Tuning an antibody against a staphylococcal SprT-like protein

The target is a SprT-like protein from Staphylococcus, or possibly one domain of it. The site combines a helix near the N-terminus, the loop that follows, and helical residues from farther along the chain. Our binder is an antibody Fv, with heavy (HC) and light (LC) variable domains.

Target sequence: MNNQELQKLTESIAMNDFNQPFQHRVFFNKRLRTTGGRYMLESHHIEINPKQYETYGKQALIDIIKHELCHYFLHIEGKGYQHKD

Starting design: VH: DVQLQESGPSLVKPSQTLSLTCSVTGDSVSRLILSWIRKFPGNRLEYMGFVMSSGETKYNPSLKSRISITRDTSKNQYYLDLNSVTTEDTATYYCANGGGDYWGQGTLVTVSA VL: DIVLTQSPATLSVTPGNSVSLSCRASQSVIFLLHWYQQKSHESPRLLIKYADILESGIPSRFSGSGSGTDFTLSINSVETEDFGMYFCQQNLGEVRTFGGGTKLEIK

Predicted complex (target, then binder):
């Protein structure tokens, strides 16, 4: 899976599971070591650890993306508080 | 839970504008992706378009010159306008959220002279 | 547009038997393929997301498989409540599209 496909997948998960648009960038970052992904507060982009997908497959990737989208939506729509789930 | 309900005329004459309303409860139209889908008499489903939380719209290219999706946040409603209808626009029209997990009951619109 | 071709158009089955419904995409949709059920006089109901993830509240006799261009919806031991239309839908392309549907009917 390349970054363009990851972008489309993330946009689809945002629409299908959150009913909200993802309007920023997502890409794989091989320098992530122990985390599956992260949400960057300043740029509003998401980084995904490709090893988690390569090792644990589609369901793990979807779960990581959902986790980071929770942070994204709470941040851009809320008053800066962190997502608690 | 989000709930959706279509309303509008059941009969529209050719060349007129078909106008439908979707009433939304359980969340604000300003936070949702909201779509219109139609089902033709032959059981073919067509995704007509959607409006994003930002207010930006995306339309099926086959309808782009004729379709408008708008919303009214004070009434918590969104709307379909389809211009210059023909008998081929006869269908059951559904409002739905972007994820497709909440749908209205559907409304049959017949285009006939 | 990405065209989804469903086969067969009609499938007759005796309750208790198992069936498989096919959906083929004109180009790869990776796994961005979803399945809906629509019974007479009802709205579509989402069954499966991302090719094989069962939606909450859907009976475990429903399952999905496939990736790329070839997808299958399987119903193990069909029940009388399962008769109706089944549609696949993709949202990888710029335009979201549905398949032509498969009618599941009693034999």
């Amino acid at each position: 899976m390349n970054n363009q496909e990851l972008q489309k997948l993330t946009e689809s998960i945002a629409m299908n599971d959150f009913n909200q648009p993802f309007q920023h960038r997502v890409f794989f970052n091989k320098r992530l070591r122990t985390t599956g992904g992260r949400y960057m507060l300043e740029s509003h982009h998401i980084e995904i650890n490709p090893k988690q997908y390569e090792t644990y497959g589609k369901q793990a990737l979807i779960d990581i993306i959902k986790h980071e989208l929770c942070h994204y939506f709470l941040h851009i729509e809320g008053k800066g508080y962190q997502h608690k789930d | 839970d989000v709930q959706l309900q279509e309303s509008g005329p059941s009969l529209v004459k050719p060349s007129q504008t078909l106008s439908l309303t979707c009433s939304v409860t359980g969340d604000s139209v300003s936070r949702l992706i909201l779509s219109w889908i139609r089902k033709f008499p032959g059981n073919r489903l067509e995704y007509m378009g959607f409006v994003m939380s930002s207010g930006e719209t995306k339309y099926n290219p086959s309808l782009k010159s004729r379709i408008s999706i708008t919303r009214d946040t004070s009434k918590n409603q969104y709307y379909l306008d389809l211009n210059s209808v023909t008998t081929e626009d006869t269908a059951t029209y559904y409002c739905a959220n972007g994820g497709g997990d909440y749908w209205g009951q559907g409304t049959l619109v017949t285009v006939s002279a | 547009d990405i065209v989804l071709t469903q086969s067969p158009a009609t499938l007759s089955v005796t309750p208790g038997n198992s069936v498989s419904l096919s959906c083929r995409a004109s180009q790869s949709v990776i796994f961005l393929l979803h399945w809906y059920q629509q019974k007479s006089h009802e709205s579509p109901r989402l069954l499966i997301k991302y090719a094989d993830i069962l939606e909450s509240g859907i009976p475990s006799r429903f399952s999905g498989s496939g990736s790329g261009t070839d997808f299958t919806l399987s119903i193990n031991s069909v029940e009388t409540e399962d008769f109706g239309m089944y549609f696949c839908q993709q949202n990888l392309g710029e335009v979201r599209t549905f398949g032509g549907g498969t009618k599941l009917e009693i034999k």

Every structure and binding verdict here comes from computation, not experiment. Numbering runs sequentially along each chain rather than following an antibody scheme, and residues without an HC or LC label belong to the target. Each round tests an edit against the working design, meaning the best one so far.

1. What does adding a hydroxyl with LC F31Y do in CDR-L1? Result: predicted affinity falls. LC Phe31 lies against Met1, Leu9, Lys58 and Ile62. Tyrosine keeps Met1 and Lys58 and hydrogen-bonds to Tyr53, but loses Leu9 and Ile62. The new bond apparently cannot repay the lost hydrophobic contact, so phenylalanine stays.

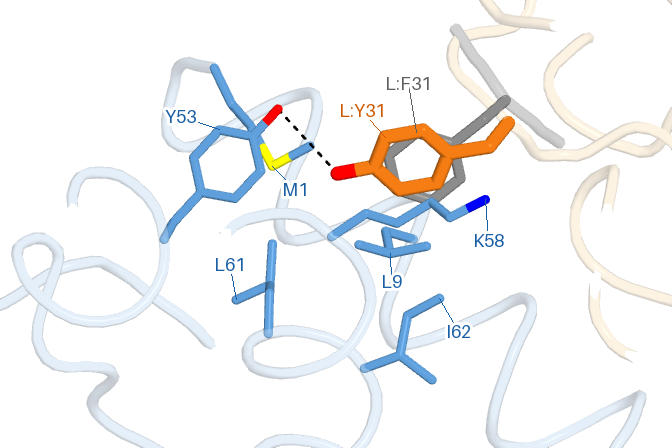
LC F31Y near Met1, Leu9, Tyr53, Lys58 and Ile62, with the old side chain in gray, the new one in orange and target residues in blue. Only one of the repeated predictions is pictured each time, with dashes for its possible hydrogen bonds; the discussion ignores those that don't recur across predictions.

2. How does HC L32R, which puts a charge in CDR-H1, fare? Result: computed binding goes up. HC Leu32 only grazes Asn19 in the target's loop, whereas arginine rests against it. A long side chain with a polar tip plausibly suits this polar neighbor better. The edit joins the working design.

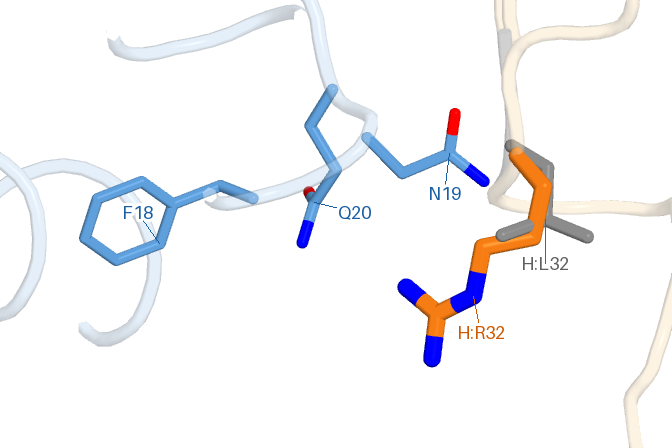
HC L32R beside Phe18, Asn19 and Gln20.

3. What happens when LC L32S places a small polar residue in CDR-L1? Result: predicted affinity falls. LC Leu32 covers Leu9 and Ser12 on the helix, while serine offers only a hydrogen bond to Ser12. Elsewhere, the HC Arg31 salt bridge to Glu77 and the backbone-to-backbone bond between HC Ile33 and Asn19 disappear. Uncovering Leu9 is probably part of the cost, and leucine is kept.

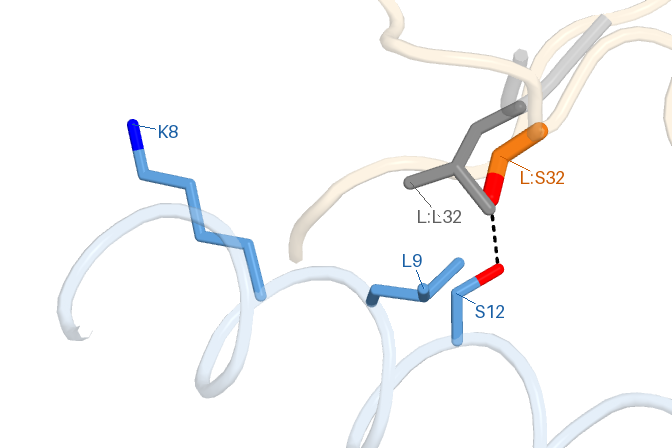
LC L32S with Lys8, Leu9 and Ser12.

4. Back in CDR-L1, what comes of trading a ring for a branched chain with LC F31L? Result: computed binding goes down. Leucine holds on to Lys58 but no longer reaches Met1, Leu9 or Ile62. Taken with the tyrosine variant, this suggests the patch prefers a broad, wholly nonpolar ring. LC Phe31 remains.

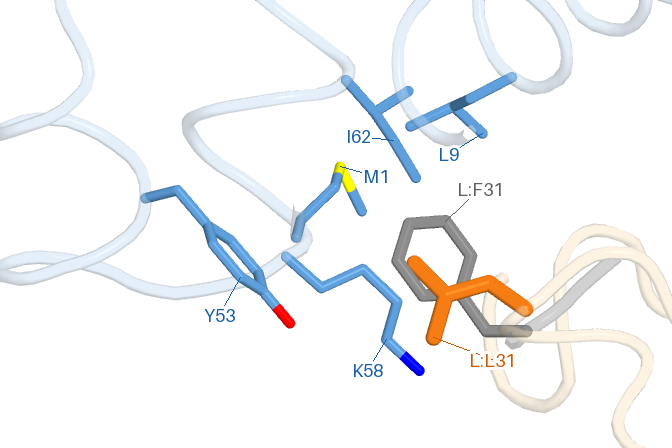
LC F31L amid Met1, Leu9, Tyr53, Lys58 and Ile62.

5. How does a smaller ring do in CDR-L2, through LC Y50H? Result: the edit lowers predicted affinity and is dropped. LC Tyr50 sits against Ile13, Asp17 and Ile62, hydrogen-bonds to Asp17, and has a backbone hydrogen bond with Lys58. Histidine preserves the bonds and the isoleucine contacts, while its packing moves from Asp17 to Asn16. LC Lys49 also ends up near the target's Lys66. That repulsion, or a more polar ring beside the isoleucines, may explain the decline.

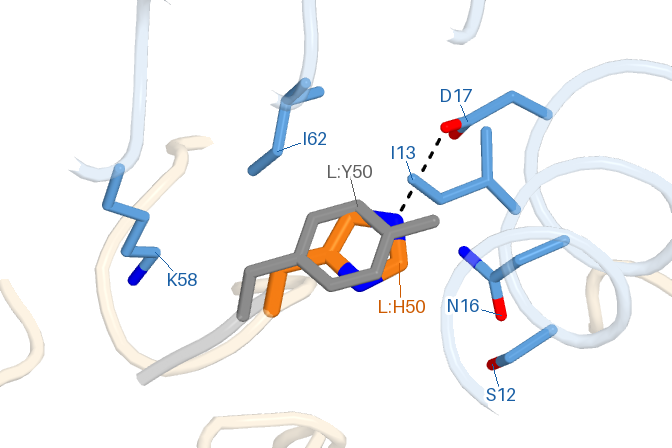
LC Y50H with Ile13, Asn16, Asp17, Lys58 and Ile62.

6. What follows from removing a CDR-L3 charge with LC R96V? Result: computed binding holds about level. LC Arg96 leans on Met15 and hydrogen-bonds to Asn16, while valine makes no lasting contact. The heavy chain adjusts: HC Arg32 meets Gln20 and takes over the Glu77 salt bridge from HC Arg31, and HC Val29 gains a backbone hydrogen bond with Asn19 as HC Ile33 loses one. These shifts may offset the loss. The working design keeps arginine.

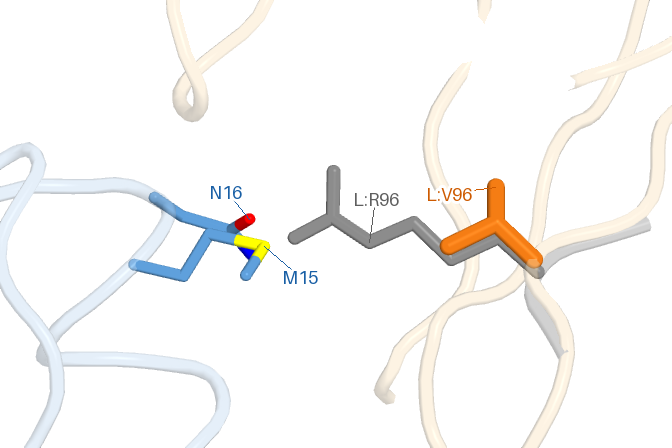
LC R96V next to Met15 and Asn16.

7. And if LC L92G removes a CDR-L3 side chain altogether? Result: predicted affinity is essentially unchanged. LC Leu92 lies along Lys8, which glycine hardly reaches. LC Leu32 picks up contact with Lys8, perhaps making up the difference. The edit is not carried forward.

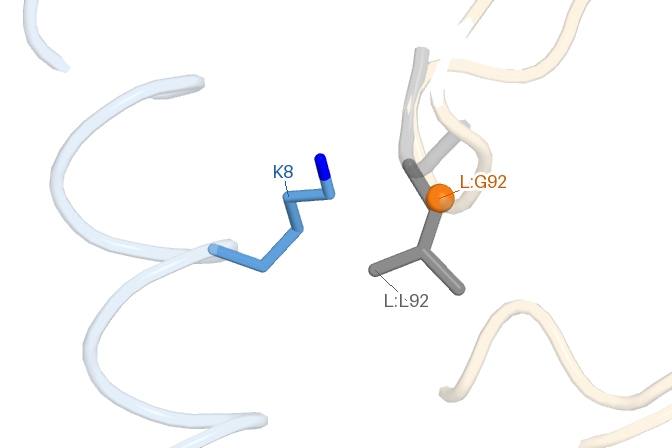
LC L92G beside Lys8.

8. What is the effect of HC N97H in CDR-H3? Result: computed binding goes down. HC Asn97 only brushes Asn19 in the working design. Histidine both presses against it and hydrogen-bonds to it, and HC Arg32 gains a bond to the Phe18 backbone. These added contacts do not explain the decline. Asparagine stays.

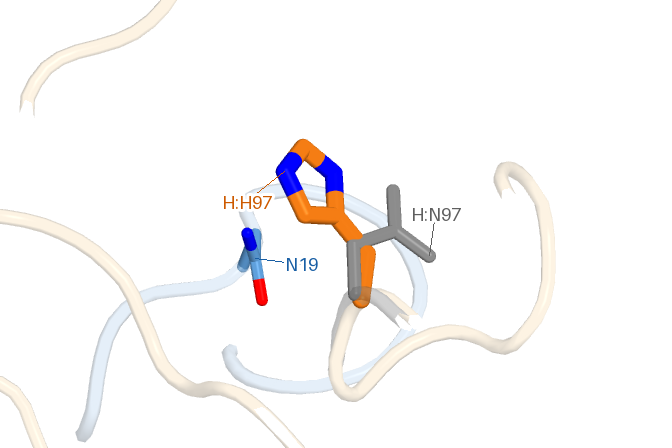
HC N97H facing Asn19.

9. What does a larger side chain do in CDR-L1, with LC L32F? Result: predicted affinity falls. Phenylalanine keeps Leu9 but trades Ser12 for Lys8, and its neighbors rearrange. LC Tyr50 gains contact with Leu9 and a bond to Ser12 but loses its bond to Asp17. LC His34 loses its bond to Asn16, LC Phe31 leaves Ile62, and LC Lys49 approaches Lys66. With serine seemingly too small and polar, and phenylalanine too bulky, leucine stays.

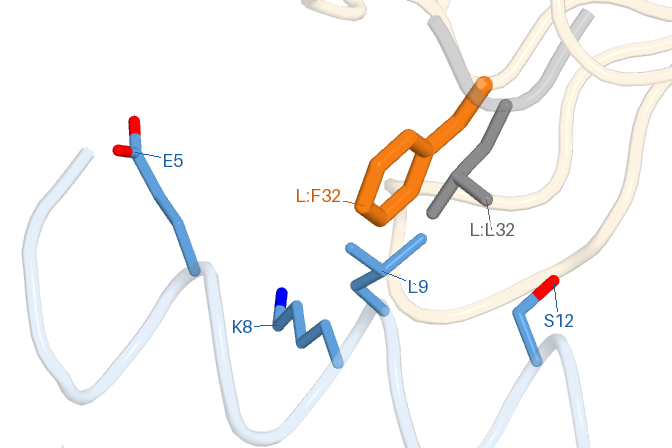
LC L32F along Glu5, Lys8, Leu9 and Ser12.

10. How does HC G98V, adding a branched side chain to CDR-H3, turn out? Result: computed binding hardly moves. HC Gly98 has a backbone hydrogen bond with Asn19, which valine exchanges for packing against Met15 and Asn19. Meanwhile HC Arg32 loses Asn19, and HC Ile33 loses Pro21 and its backbone-to-backbone bond with Asn19. Gains and losses seem to cancel, and glycine is retained.

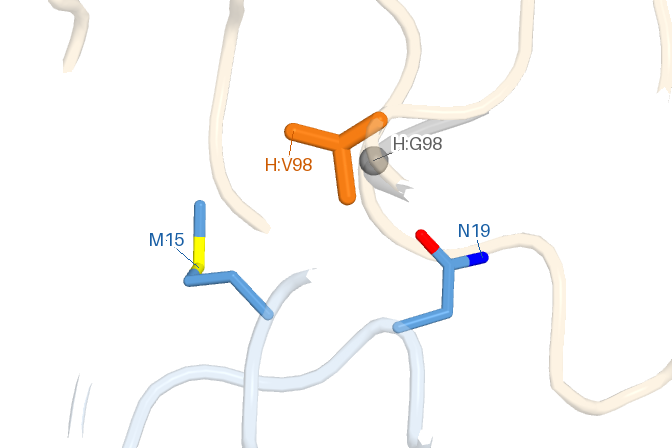
HC G98V near Met15 and Asn19.

11. What about swapping isomers in CDR-L2 with LC I53L? Result: there is no clear change in predicted affinity. LC Ile53 skims Gln59 and Ile62, while leucine settles against Gln59 alone. This position appears peripheral, and the working design stays as it is.

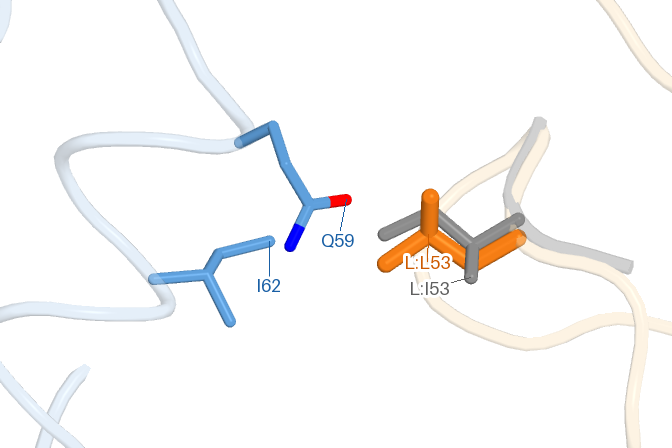
LC I53L with Gln59 and Ile62.

12. Where does HC G99H, placing a ring in CDR-H3, lead? Result: computed binding goes down. HC Gly99 lightly touches Met15, Asn16 and Asn19. Histidine contacts Asn16, Asp17 and Phe18 and hydrogen-bonds to the Asp17 backbone. The richer contacts do not account for the outcome, though the loop may rely on glycine's small size or flexibility. The edit is set aside.

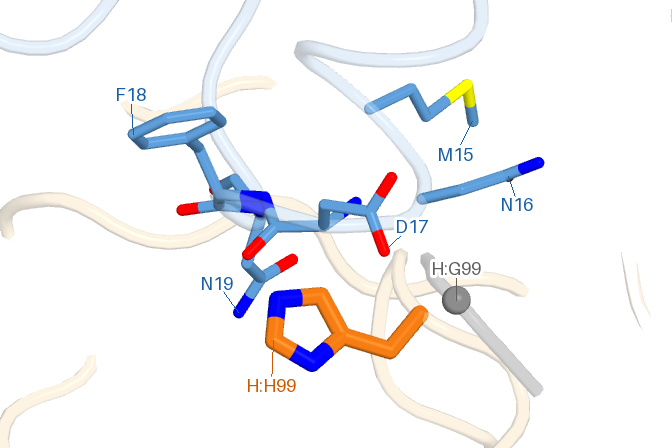
HC G99H beside the stretch from Met15 to Asn19.

13. What happens when HC I33K makes a nonpolar CDR-H1 residue charged? Result: predicted affinity falls. HC Ile33 nestles among Met15, Asn19, Gln20 and Pro21, with backbone hydrogen bonding to Asn19. Lysine manages only a bond to the Asn16 backbone, and the antibody shifts on the target. LC Phe31 gains Tyr53, but HC Met52 leaves Pro21, HC Gly98 loses its Asn19 bond, and HC Arg31 parts from Glu77. Isoleucine seems to anchor the pose, and it stays.

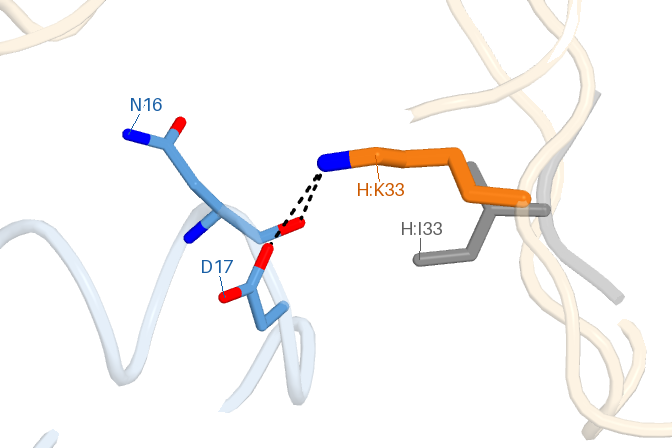
HC I33K near Asn16 and Asp17, with the old binder overlaid on the new pose.

14. How does an amide do in CDR-H3, through HC G99N? Result: down goes computed binding. Asparagine rests against Asn16 in place of glycine's light contacts, and the salt bridge from HC Arg31 to Glu77 is lost. Both side chains tried here do worse than none, which strengthens the case for keeping glycine.

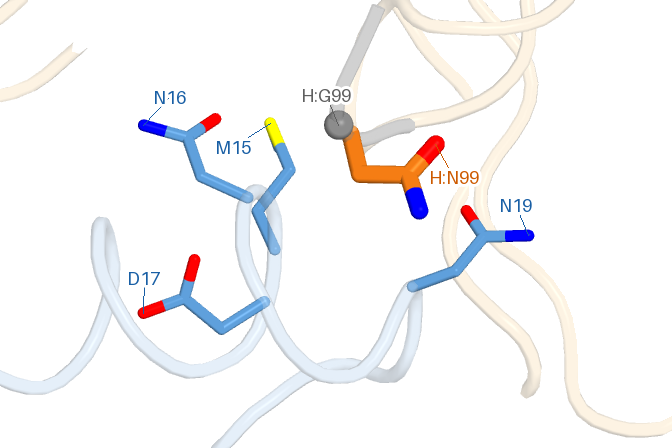
HC G99N with Met15, Asn16, Asp17 and Asn19.

15. What does changing an amide to a carboxylate with LC N91D do in CDR-L3? Result: predicted affinity rises. LC Asn91 hydrogen-bonds to Asn16 and has a backbone hydrogen bond with Ser12. Aspartate bonds to both through side chains. LC Leu32 gains contact with Lys8, while LC His34 gives up its Asn16 bond. The carboxylate is probably a stronger acceptor for these polar groups, at almost the same size. The edit is carried forward.

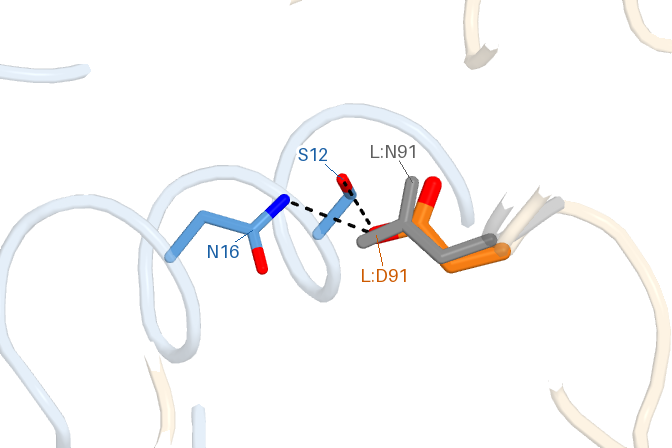
LC N91D facing Ser12 and Asn16.

The best design overall combines HC L32R and LC N91D. Its predicted binding is far better than the starting design's, and its interface is modelled with confidence.

Final design: VH: DVQLQESGPSLVKPSQTLSLTCSVTGDSVSRRILSWIRKFPGNRLEYMGFVMSSGETKYNPSLKSRISITRDTSKNQYYLDLNSVTTEDTATYYCANGGGDYWGQGTLVTVSA VL: DIVLTQSPATLSVTPGNSVSLSCRASQSVIFLLHWYQQKSHESPRLLIKYADILESGIPSRFSGSGSGTDFTLSINSVETEDFGMYFCQQDLGEVRTFGGGTKLEIK

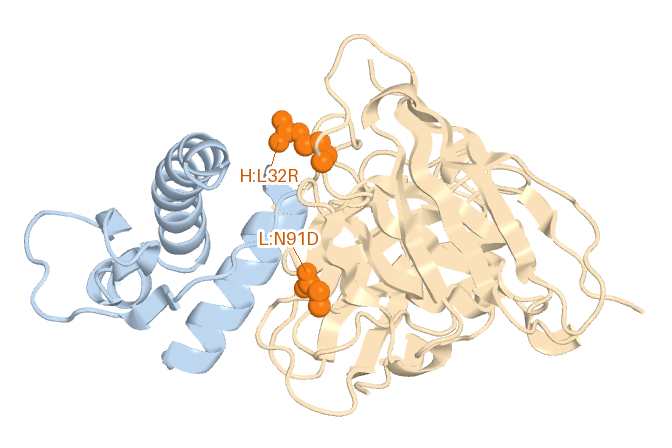
The final complex, with the target in pale blue, the binder in pale orange and the side chains that differ from the start as orange spheres.

So what does this target want? Around Leu9, Ile13 and Ile62, the predictions favor well-fitted hydrophobic cover: a plain aromatic ring at LC Phe31, a medium aliphatic chain at LC Leu32, and a large ring that can also bond to Asp17 at LC Tyr50. For Ser12 and Asn16, they favor a compact acceptor, LC Asp91. Salt bridges from LC Lys49 to Asp17 and LC Asp52 to Lys58 persist in the final model, though neither position is edited.

Along the stretch from Met15 to Pro21, the predictions favor a nonpolar anchor at HC Ile33, a long polar side chain at HC Arg32, a small amide at HC Asn97 and glycine at HC 99. HC 98 and LC 53, 92 and 96 tolerate the substitutions tried. The things to avoid are charge at HC 33, added bulk at HC 97 or 99, and trading hydrophobic contact at LC 31 or 32 for a hydrogen bond. Extra contacts alone do not guarantee higher predicted affinity.